Side-chain substitutions in a minibinder against a Nudix hydrolase

The binder covers a mixed surface on its target, a Nudix hydrolase domain-containing protein from Actinomycetes: strands bearing aromatic and small hydrophobic side chains, with arginines and polar loops alongside. The starting design, a 70-residue helical minibinder, meets it mainly through its third helix. All structures and binding effects described here are computed, and none has been measured.

Target sequence: MHSSTSPRLRAGVRALVLDEQDRVLLCRFTFDKLDQGPIVVWATPGGGVEPGESMLDALRRELAEEIGLALPDDPPHVWHQEVVRQGHITGYDGVVNDIFLVRTASFTPRGAMTDEELAEEHISGFRWWTQQELTEYRGGDLFAPRALPAMLTTLLAQGPPATPTPTGL

Starting binder: DERERRRERRRRPIVALLTKLIRASTDPDDIVYYFWRLTNTYAYLADDDDDDDDDDEVAALARALRRIRR

Computed backbone of the complex, before any changes:
């Protein structure tokens, strides 16, 4: 093995939150541009794992903060994202996110974060998306994961995998 | 706590640069990559070994931003 550094990846945890109608709850992130309209990303709820936290502790914390959802049981681990973009410059080279399937009754998201705290993290709202809305979406907003509609279609057809499915962006 | 203040100082420039990179990018894959980097950055840095990596990360992100601005 060369003595060069291994990739350094910033770790996160996410929840694929589904209601009783298989609608998915996504967070709307908005990044304003002065002359080009906003960039909007619809992402699964979650965030970074803090030092000393397990993945599930981080997930419970993030869901309580962002959407006010408590997890009574350990959810299935369904997706593992690892994206490496090694460059010539040292520092972090990518991300890892572990995504868990969370089934719940439909609810109105309201977590412990104030509206000001949400805005500081660029969170501008939350929306329950139907499967049809996801698959038919043709607008300019982005999903994170990028292939979320197809990934969710597969998950619903096949059920949670025995081991987490590798994903891209 | 001085360790907490040090961690906050290190995190702020990274968050600011990643936000600027998202806004400056036109490729959706780059946008979502920088988005994941941003949302995962709120993890605490684990120890003092990471100080050199944070300075390098700030420099790397600043260079990436300069490449895409005109």
């Amino acid at each position: 093995m060369h003595s060069s550094t291994s990739p350094r990846l910033r770790a996160g945890v996410r929840a694929l939150v589904l209601d009783e109608q298989d609608r998915v709850l996504l967070c709307r992130f908005t990044f304003d541009k002065l002359d080009q309209g906003p960039i909007v990303v619809w992402a699964t709820p979650g965030g970074g794992v803090e030092p000393g936290e397990s993945m599930l502790d981080a997930l419970r914390r993030e869901l309580a903060e962002e959407i006010g959802l408590a997890l009574p049981d350990d959810p299935p681990h369904v997706w593992h994202q690892e994206v490496v973009r090694q460059g010539h410059i040292t520092g972090y080279d990518g991300v890892v996110n572990d995504i868990f399937l969370v089934r719940t009754a439909s609810f109105t998201p309201r977590g412990a974060m104030t509206d000001e705290e949400l805005a500081e993290e660029h969170i501008s709202g939350f929306r329950w998306w139907t499967q049809q809305e996801l698959t038919e979406y043709r607008g300019g907003d982005l999903f994170a994961p990028r292939a979320l509609p197809a990934m969710l279609t597969t998950l619903l057809a096949q059920g949670p995998p025995a081991t987490p499915t590798p994903t891209g962006l | 706590d001085e360790r907490e203040r040090r961690r906050e100082r290190r995190r702020r420039p990274i968050v600011a640069l990643l936000t600027k990179l998202i806004r400056a990018s036109t490729d959706p894959d780059d946008i979502v990559y920088y988005f994941w980097r941003l949302t995962n950055t709120y993890a605490y840095l684990a120890d003092d070994d990471d100080d050199d990596d944070d300075d390098d990360e700030v420099a790397a992100l600043a260079r990436a931003l300069r490449r895409i601005r005109r």

1. Phe35Leu with Leu38Phe, both in helix 3, leaves predicted affinity about the same. Leucine keeps the contacts with target Phe29, Phe31 and Val41 but misses target Ala43 and Ala144, while position 38 trades target Phe31 for Glu121 and His122. The changes may offset each other. The starting design remains the best so far.

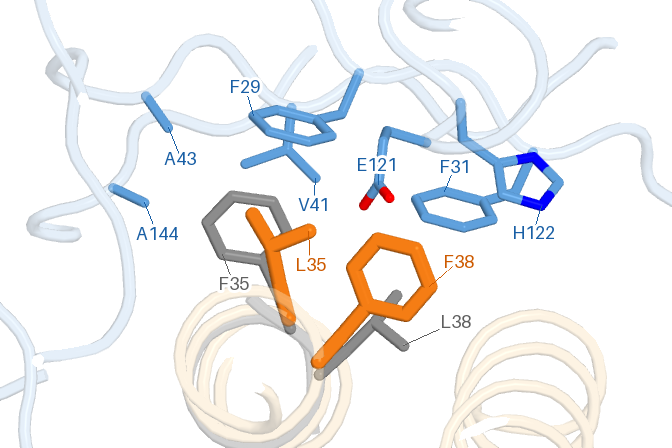
Phe35Leu and Leu38Phe, with old side chains gray, new ones orange, and target residues including Phe31 and His122 blue. Here and below, any dashes link polar atoms that lie close in one sampled model; the text counts only contacts that most of the models share.

2. With Phe35Lys and Leu45Met, predicted affinity falls sharply. The binder shifts, and Lys35 leaves the hydrophobic patch that held the ring, touching target Leu142 instead. Loop residue 45 had little contact to lose, so the cost of burying a charge is the likelier cause.

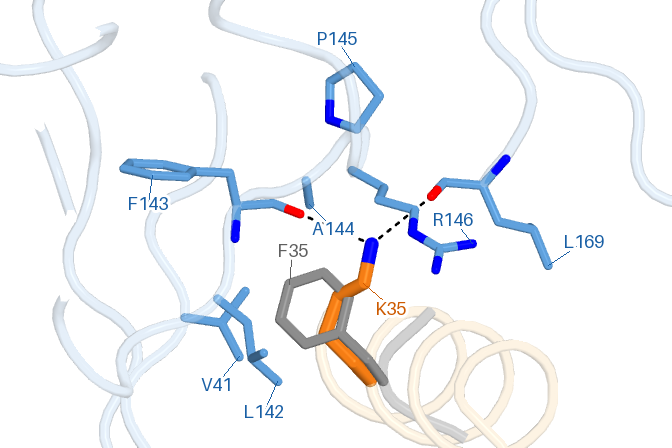
Overlay of Phe35Lys near target Val41, Leu142 and Ala144.

3. Ile14Gln plus Phe35Asp brings a large fall in predicted affinity. The mutant cannot be placed reliably, so its contacts are unknown. Aspartate should suit the hydrophobic patch poorly, though replacing Ile14, which only grazed target Arg10, could also disturb helix 2.

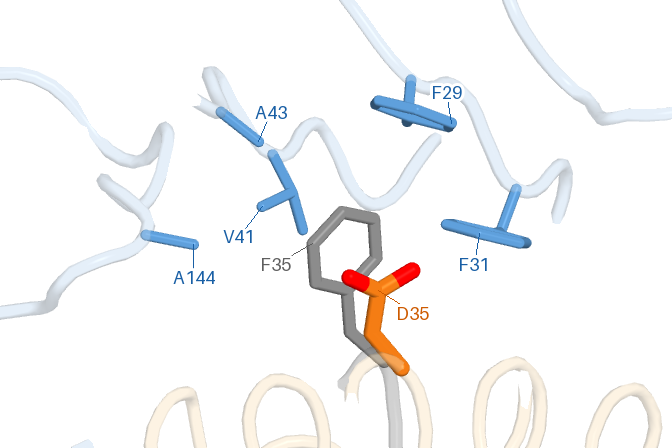
Phe35Asp overlaid on the earlier pose, with target Phe29, Phe31 and Val41.

4. Ala46Gly and Asp56Phe make no appreciable difference to predicted affinity. In helix 4, Asp56 hydrogen-bonded to target Thr90, whereas phenylalanine finds no lasting partner. Gly46, in the loop, just brushes target Pro51. The Thr90 bond appears dispensable.

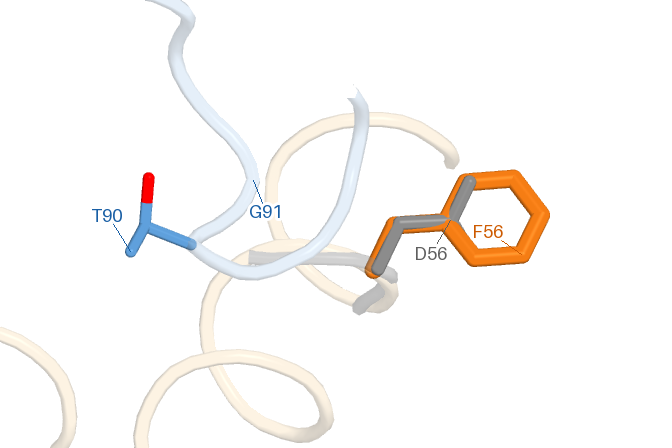
Asp56Phe with target Thr90 and Gly91.

5. For Asn40Ser with Arg63Gln, predicted affinity holds level. Serine still touches target Arg10 from helix 3, but loses hydrogen bonds to target Arg14, Asn97 and the backbone of Arg10 and Val96. Gln63 adds only faint contact with target His88 and Ile89. The contacts do not explain why losing that network costs so little.

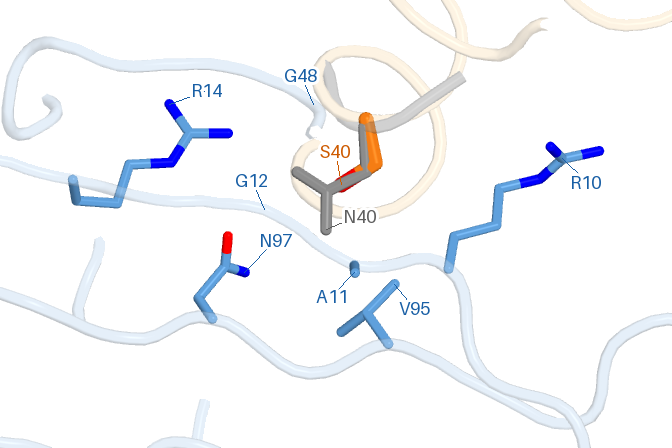
Asn40Ser with target Arg10, Arg14 and Asn97.

6. Leu45Arg and Arg63Glu raise predicted affinity. Arg63 in helix 4 had no stable partner, but glutamate rests against target His88 and Ile89. Loop position 45 gives up its faint touch on target Tyr92, and binder Tyr33 and Arg37 pick up target Asp93. The Glu63 contact may help, although neither substitution is tested alone. Both carry forward in the new best design so far.

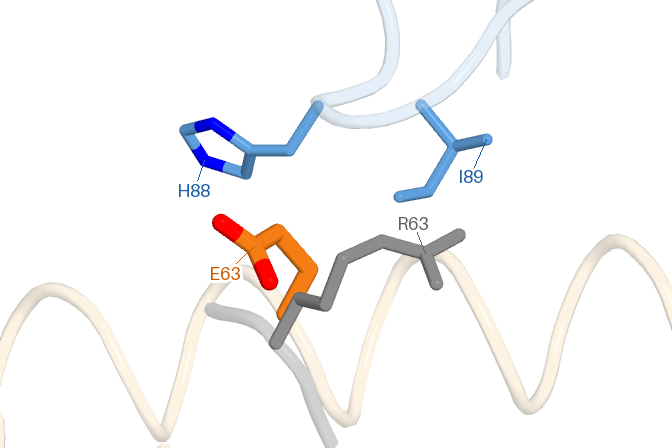
Arg63Glu with target His88 and Ile89.

7. When Phe35Leu is paired with Ala60Val, predicted affinity falls. Leucine again misses target Ala43 and Ala144, while Val60 in helix 4 presses on target His88, which alanine only skimmed. Since Leu35 was tolerated in mutant 1, either valine is unfavorable or Phe38 compensated there.

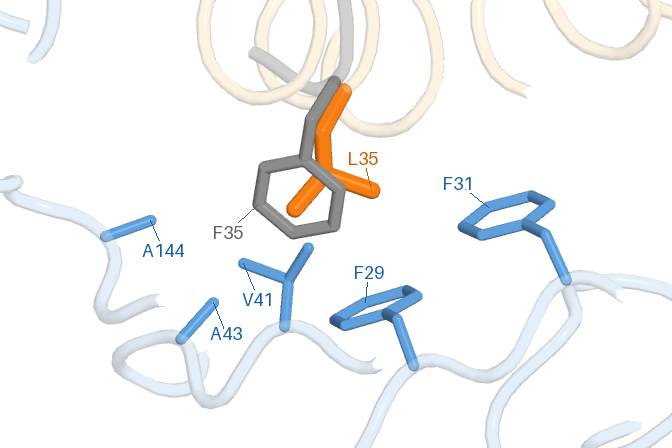
Phe35Leu with target Phe29, Phe31, Val41, Ala43 and Ala144.

8. Thr39Gln with Ala43Gly leaves predicted affinity essentially unchanged. Near the end of helix 3, Gln39 loses threonine's hydrogen bond to target Arg14, stays against Phe29 and makes a backbone bond to Gly48. Binder Gly43 loosens the loop's contact with target Gly48 and Glu50. These exchanges seem to balance.

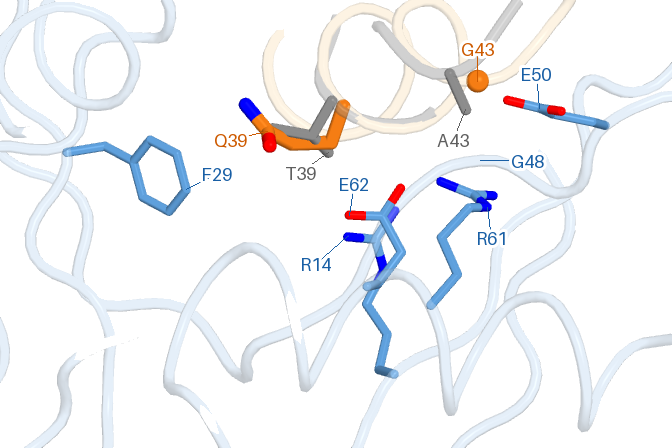
Thr39Gln and Ala43Gly with target Arg14, Phe29, Gly48 and Glu50.

9. Asn40Gln and Tyr44Asp together keep predicted affinity steady. The longer Gln40 adds hydrogen bonds to the backbone of target Ala11 and Val96. Loop position 44 leaves target Arg10 for Pro51 and puts a negative charge near Glu50, which may cancel any benefit.

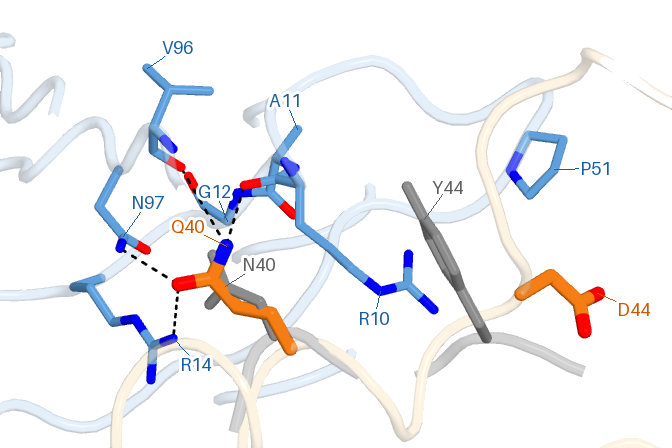
Asn40Gln and Tyr44Asp with target Arg10, Ala11, Pro51 and Val96.

10. With Trp36Phe and Thr39Gln, predicted affinity stays about where it was. In mid-helix 3, phenylalanine reaches the same target residues as tryptophan: Arg14, Gln81, Val95, Ala144 and Pro145. A smaller ring apparently suffices. Gln39 again gives up the hydrogen bond to target Arg14.

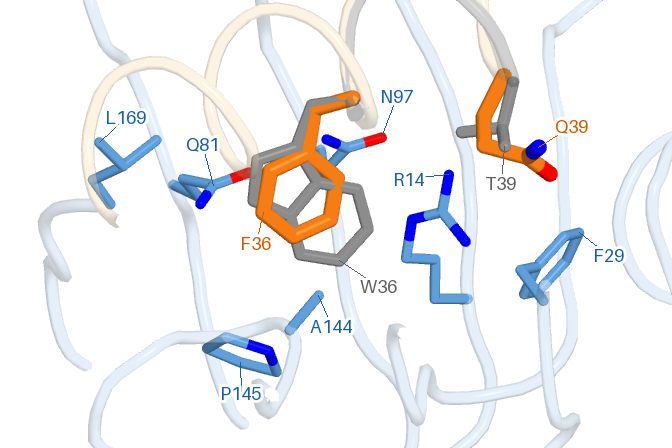
Trp36Phe and Thr39Gln with target Arg14, Phe29, Gln81 and Pro145.

11. Thr19Ile plus Val32Ile lowers predicted affinity. Ile19 in helix 2 settles against target His122, and Ile32 in helix 3 adds target Val41 and Ala144 to valine's contacts with Leu142, Arg146 and Leu169. Contacts with target Asp93 disappear, but mutant 9 lost those without penalty. Crowding is possible, though the contacts give no clear reason.

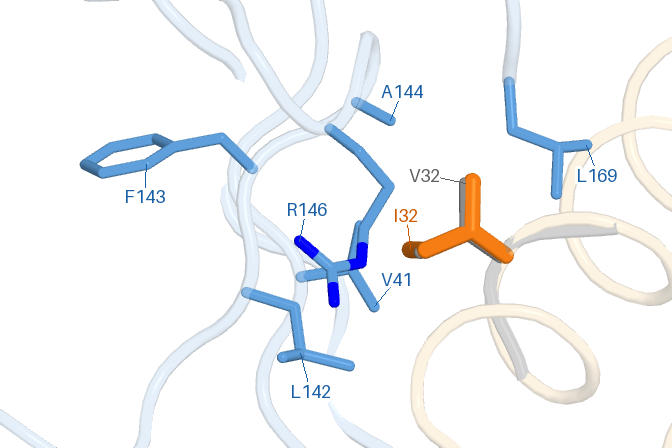
Val32Ile with target Val41, Leu142, Ala144 and Arg146.

12. Asp29Phe with Arg37Lys sends predicted affinity steeply down, and no dependable bound arrangement emerges. Early in helix 3, Asp29 formed a salt bridge with target Arg146, while Arg37 lay against target Asp93 and Val95. Losing the bridge is the more obvious suspect, since lysine preserves the charge at 37.

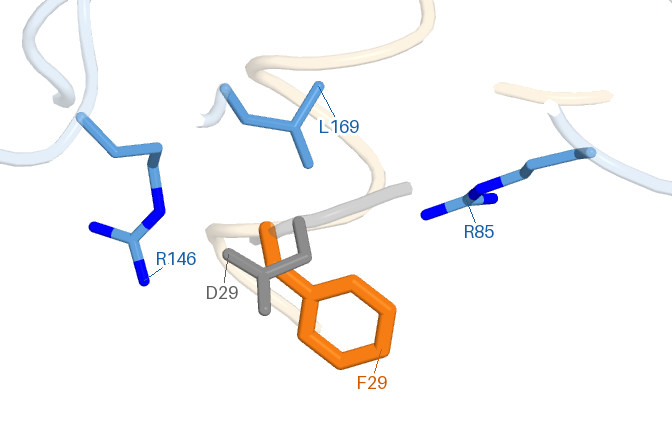
Asp29Phe overlaid on the earlier pose, with target Arg85, Arg146 and Leu169.

13. Asp53Asn and Ala64Arg, both in helix 4, reduce predicted affinity. Position 53 remains at the fringe of target Arg8. Ala64 sat against target His88, whereas arginine only grazes target Arg85, suggesting that a long, positive side chain fits poorly here.

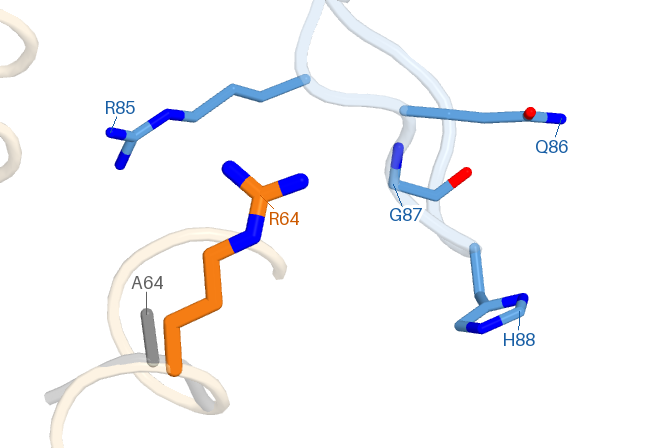
Ala64Arg with target Arg85 and His88.

14. For Ala60Ile with Arg67Asn, predicted affinity drops. Ile60 leans on target Ile89, but farther along helix 4, Asn67 loses arginine's hydrogen bond and packing with target His88. That loss could be responsible, as could branching at 60, a feature shared with mutant 7.

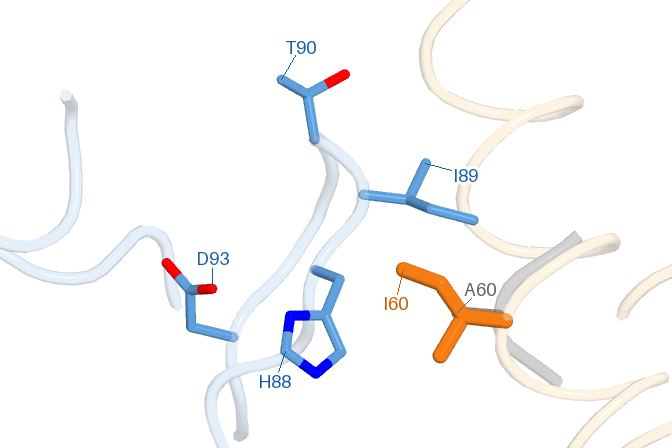
Ala60Ile with target His88, Ile89, Thr90 and Asp93.

15. Asp53Glu and Glu57Ser bring predicted affinity down. Glu53 gains a salt bridge to target Arg8 and a hydrogen bond to Tyr92. Ser57 bonds to the backbone of target Tyr92 but cannot keep glutamate's salt bridge with target Arg10, which may be worth more than these gains.

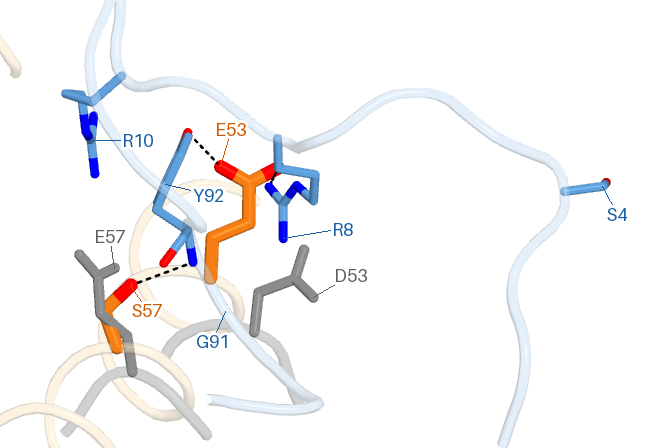
Asp53Glu and Glu57Ser with target Arg8, Arg10 and Tyr92.

16. With Phe35Ile and Thr39Lys, predicted affinity falls. Of the ring's partners, isoleucine retains only target Phe31 and Val41. Lys39 forms a salt bridge with target Glu66, but places a positive charge beside target Arg14, where threonine made a hydrogen bond. Poorer filling and repulsion could both contribute.

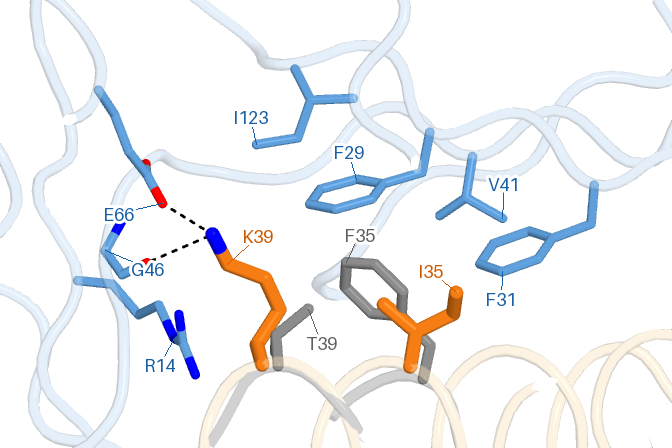
Thr39Lys and Phe35Ile with target Arg14, Phe31, Val41 and Glu66.

17. With Tyr33Phe and Tyr42Arg, predicted affinity rises. In helix 3, Phe33 loses the hydrogen bond to the backbone of target Asp93 but stays against Val83, Arg85, Gly94 and Leu169. Loop residue 42 moves from target Glu121 to Val49, Glu50 and Pro51, and helix 1 gains contacts with target Glu50, Arg61 and Glu65. Arginine plausibly suits this largely acidic area, but the credit cannot be divided. Both substitutions join the best design so far.

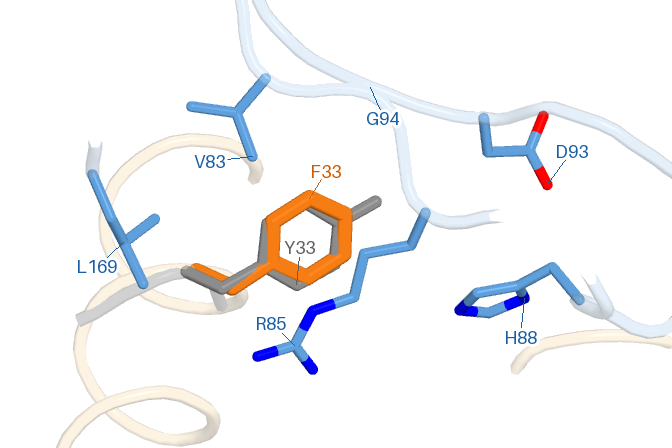
Tyr33Phe with target Val83, Arg85, Asp93 and Leu169.

18. Thr39Gln plus Tyr44Trp lowers predicted affinity. Gln39 loses the bond to target Arg14, while position 44 leaves target Pro51 to lie against Glu50 and Glu65. Helix 1 loses contacts with target Arg61 and Glu65. Because Gln39 was tolerated in mutants 8 and 10, tryptophan competing with helix 1 is the likelier explanation.

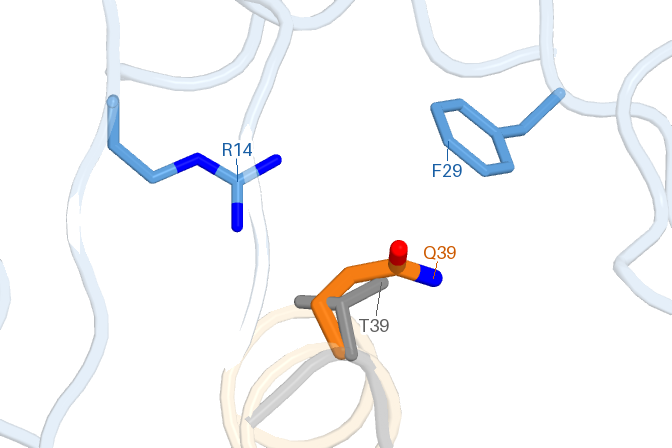
Thr39Gln with target Arg14 and Phe29.

19. Phe35Arg and Glu57Tyr cause a large drop in predicted affinity. The binder shifts, Arg35 keeps only target Phe31, and Tyr57 exchanges the salt bridge to target Arg10 for contact with Asp93. Helix 1 loses contacts too. This fits the other charged replacements at 35, though the broken bridge may add to the damage.

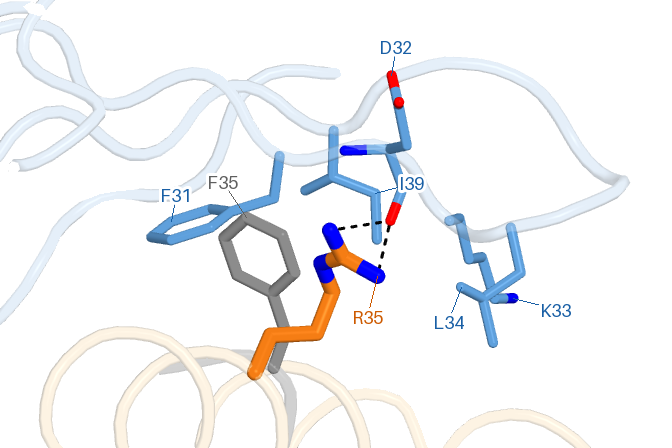
Overlay of Phe35Arg near target Phe31, Asp32 and Ile39.

The best design overall is mutant 17, which carries Tyr33Phe, Tyr42Arg, Leu45Arg and Arg63Glu. Its predicted affinity is far above that of the starting design, and its interface is modelled with confidence.

Final binder: DERERRRERRRRPIVALLTKLIRASTDPDDIVFYFWRLTNTRAYRADDDDDDDDDDEVAALAEALRRIRR

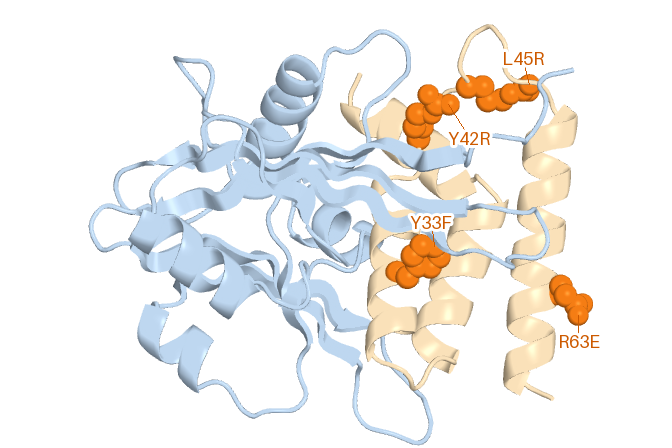
The whole final complex, with the target pale blue, the binder pale orange and side chains that differ from the start as orange spheres.

The predictions favor a binder that lays a hydrophobic face of helix 3 across the target's strands, although paired substitutions make each positional preference an inference. Phenylalanine at 35 covers the patch around target Phe29, Phe31 and Val41 most fully. Position 36 accepts tryptophan or phenylalanine, and the ring at 33 needs no hydroxyl. Positions 39 and 40 tolerate other neutral polar side chains, and extra hydrogen bonds there bring no evident gain.

Around that core, the predictions favor complementary charge: binder Asp29 against target Arg146, binder Glu57 against target Arg10, and the arginines of helix 1 against target glutamates such as Glu50, Glu65 and Glu117. They also favor Arg42 together with Phe33, and Glu63 together with Arg45. The main things to avoid are a charge at 35 and removal of the acids at 29 and 57. Lysine at 39, asparagine at 67 and added bulk at 19, 32, 44, 60 or 64 also appear in mutants with lower predicted affinity, even where they make new contacts.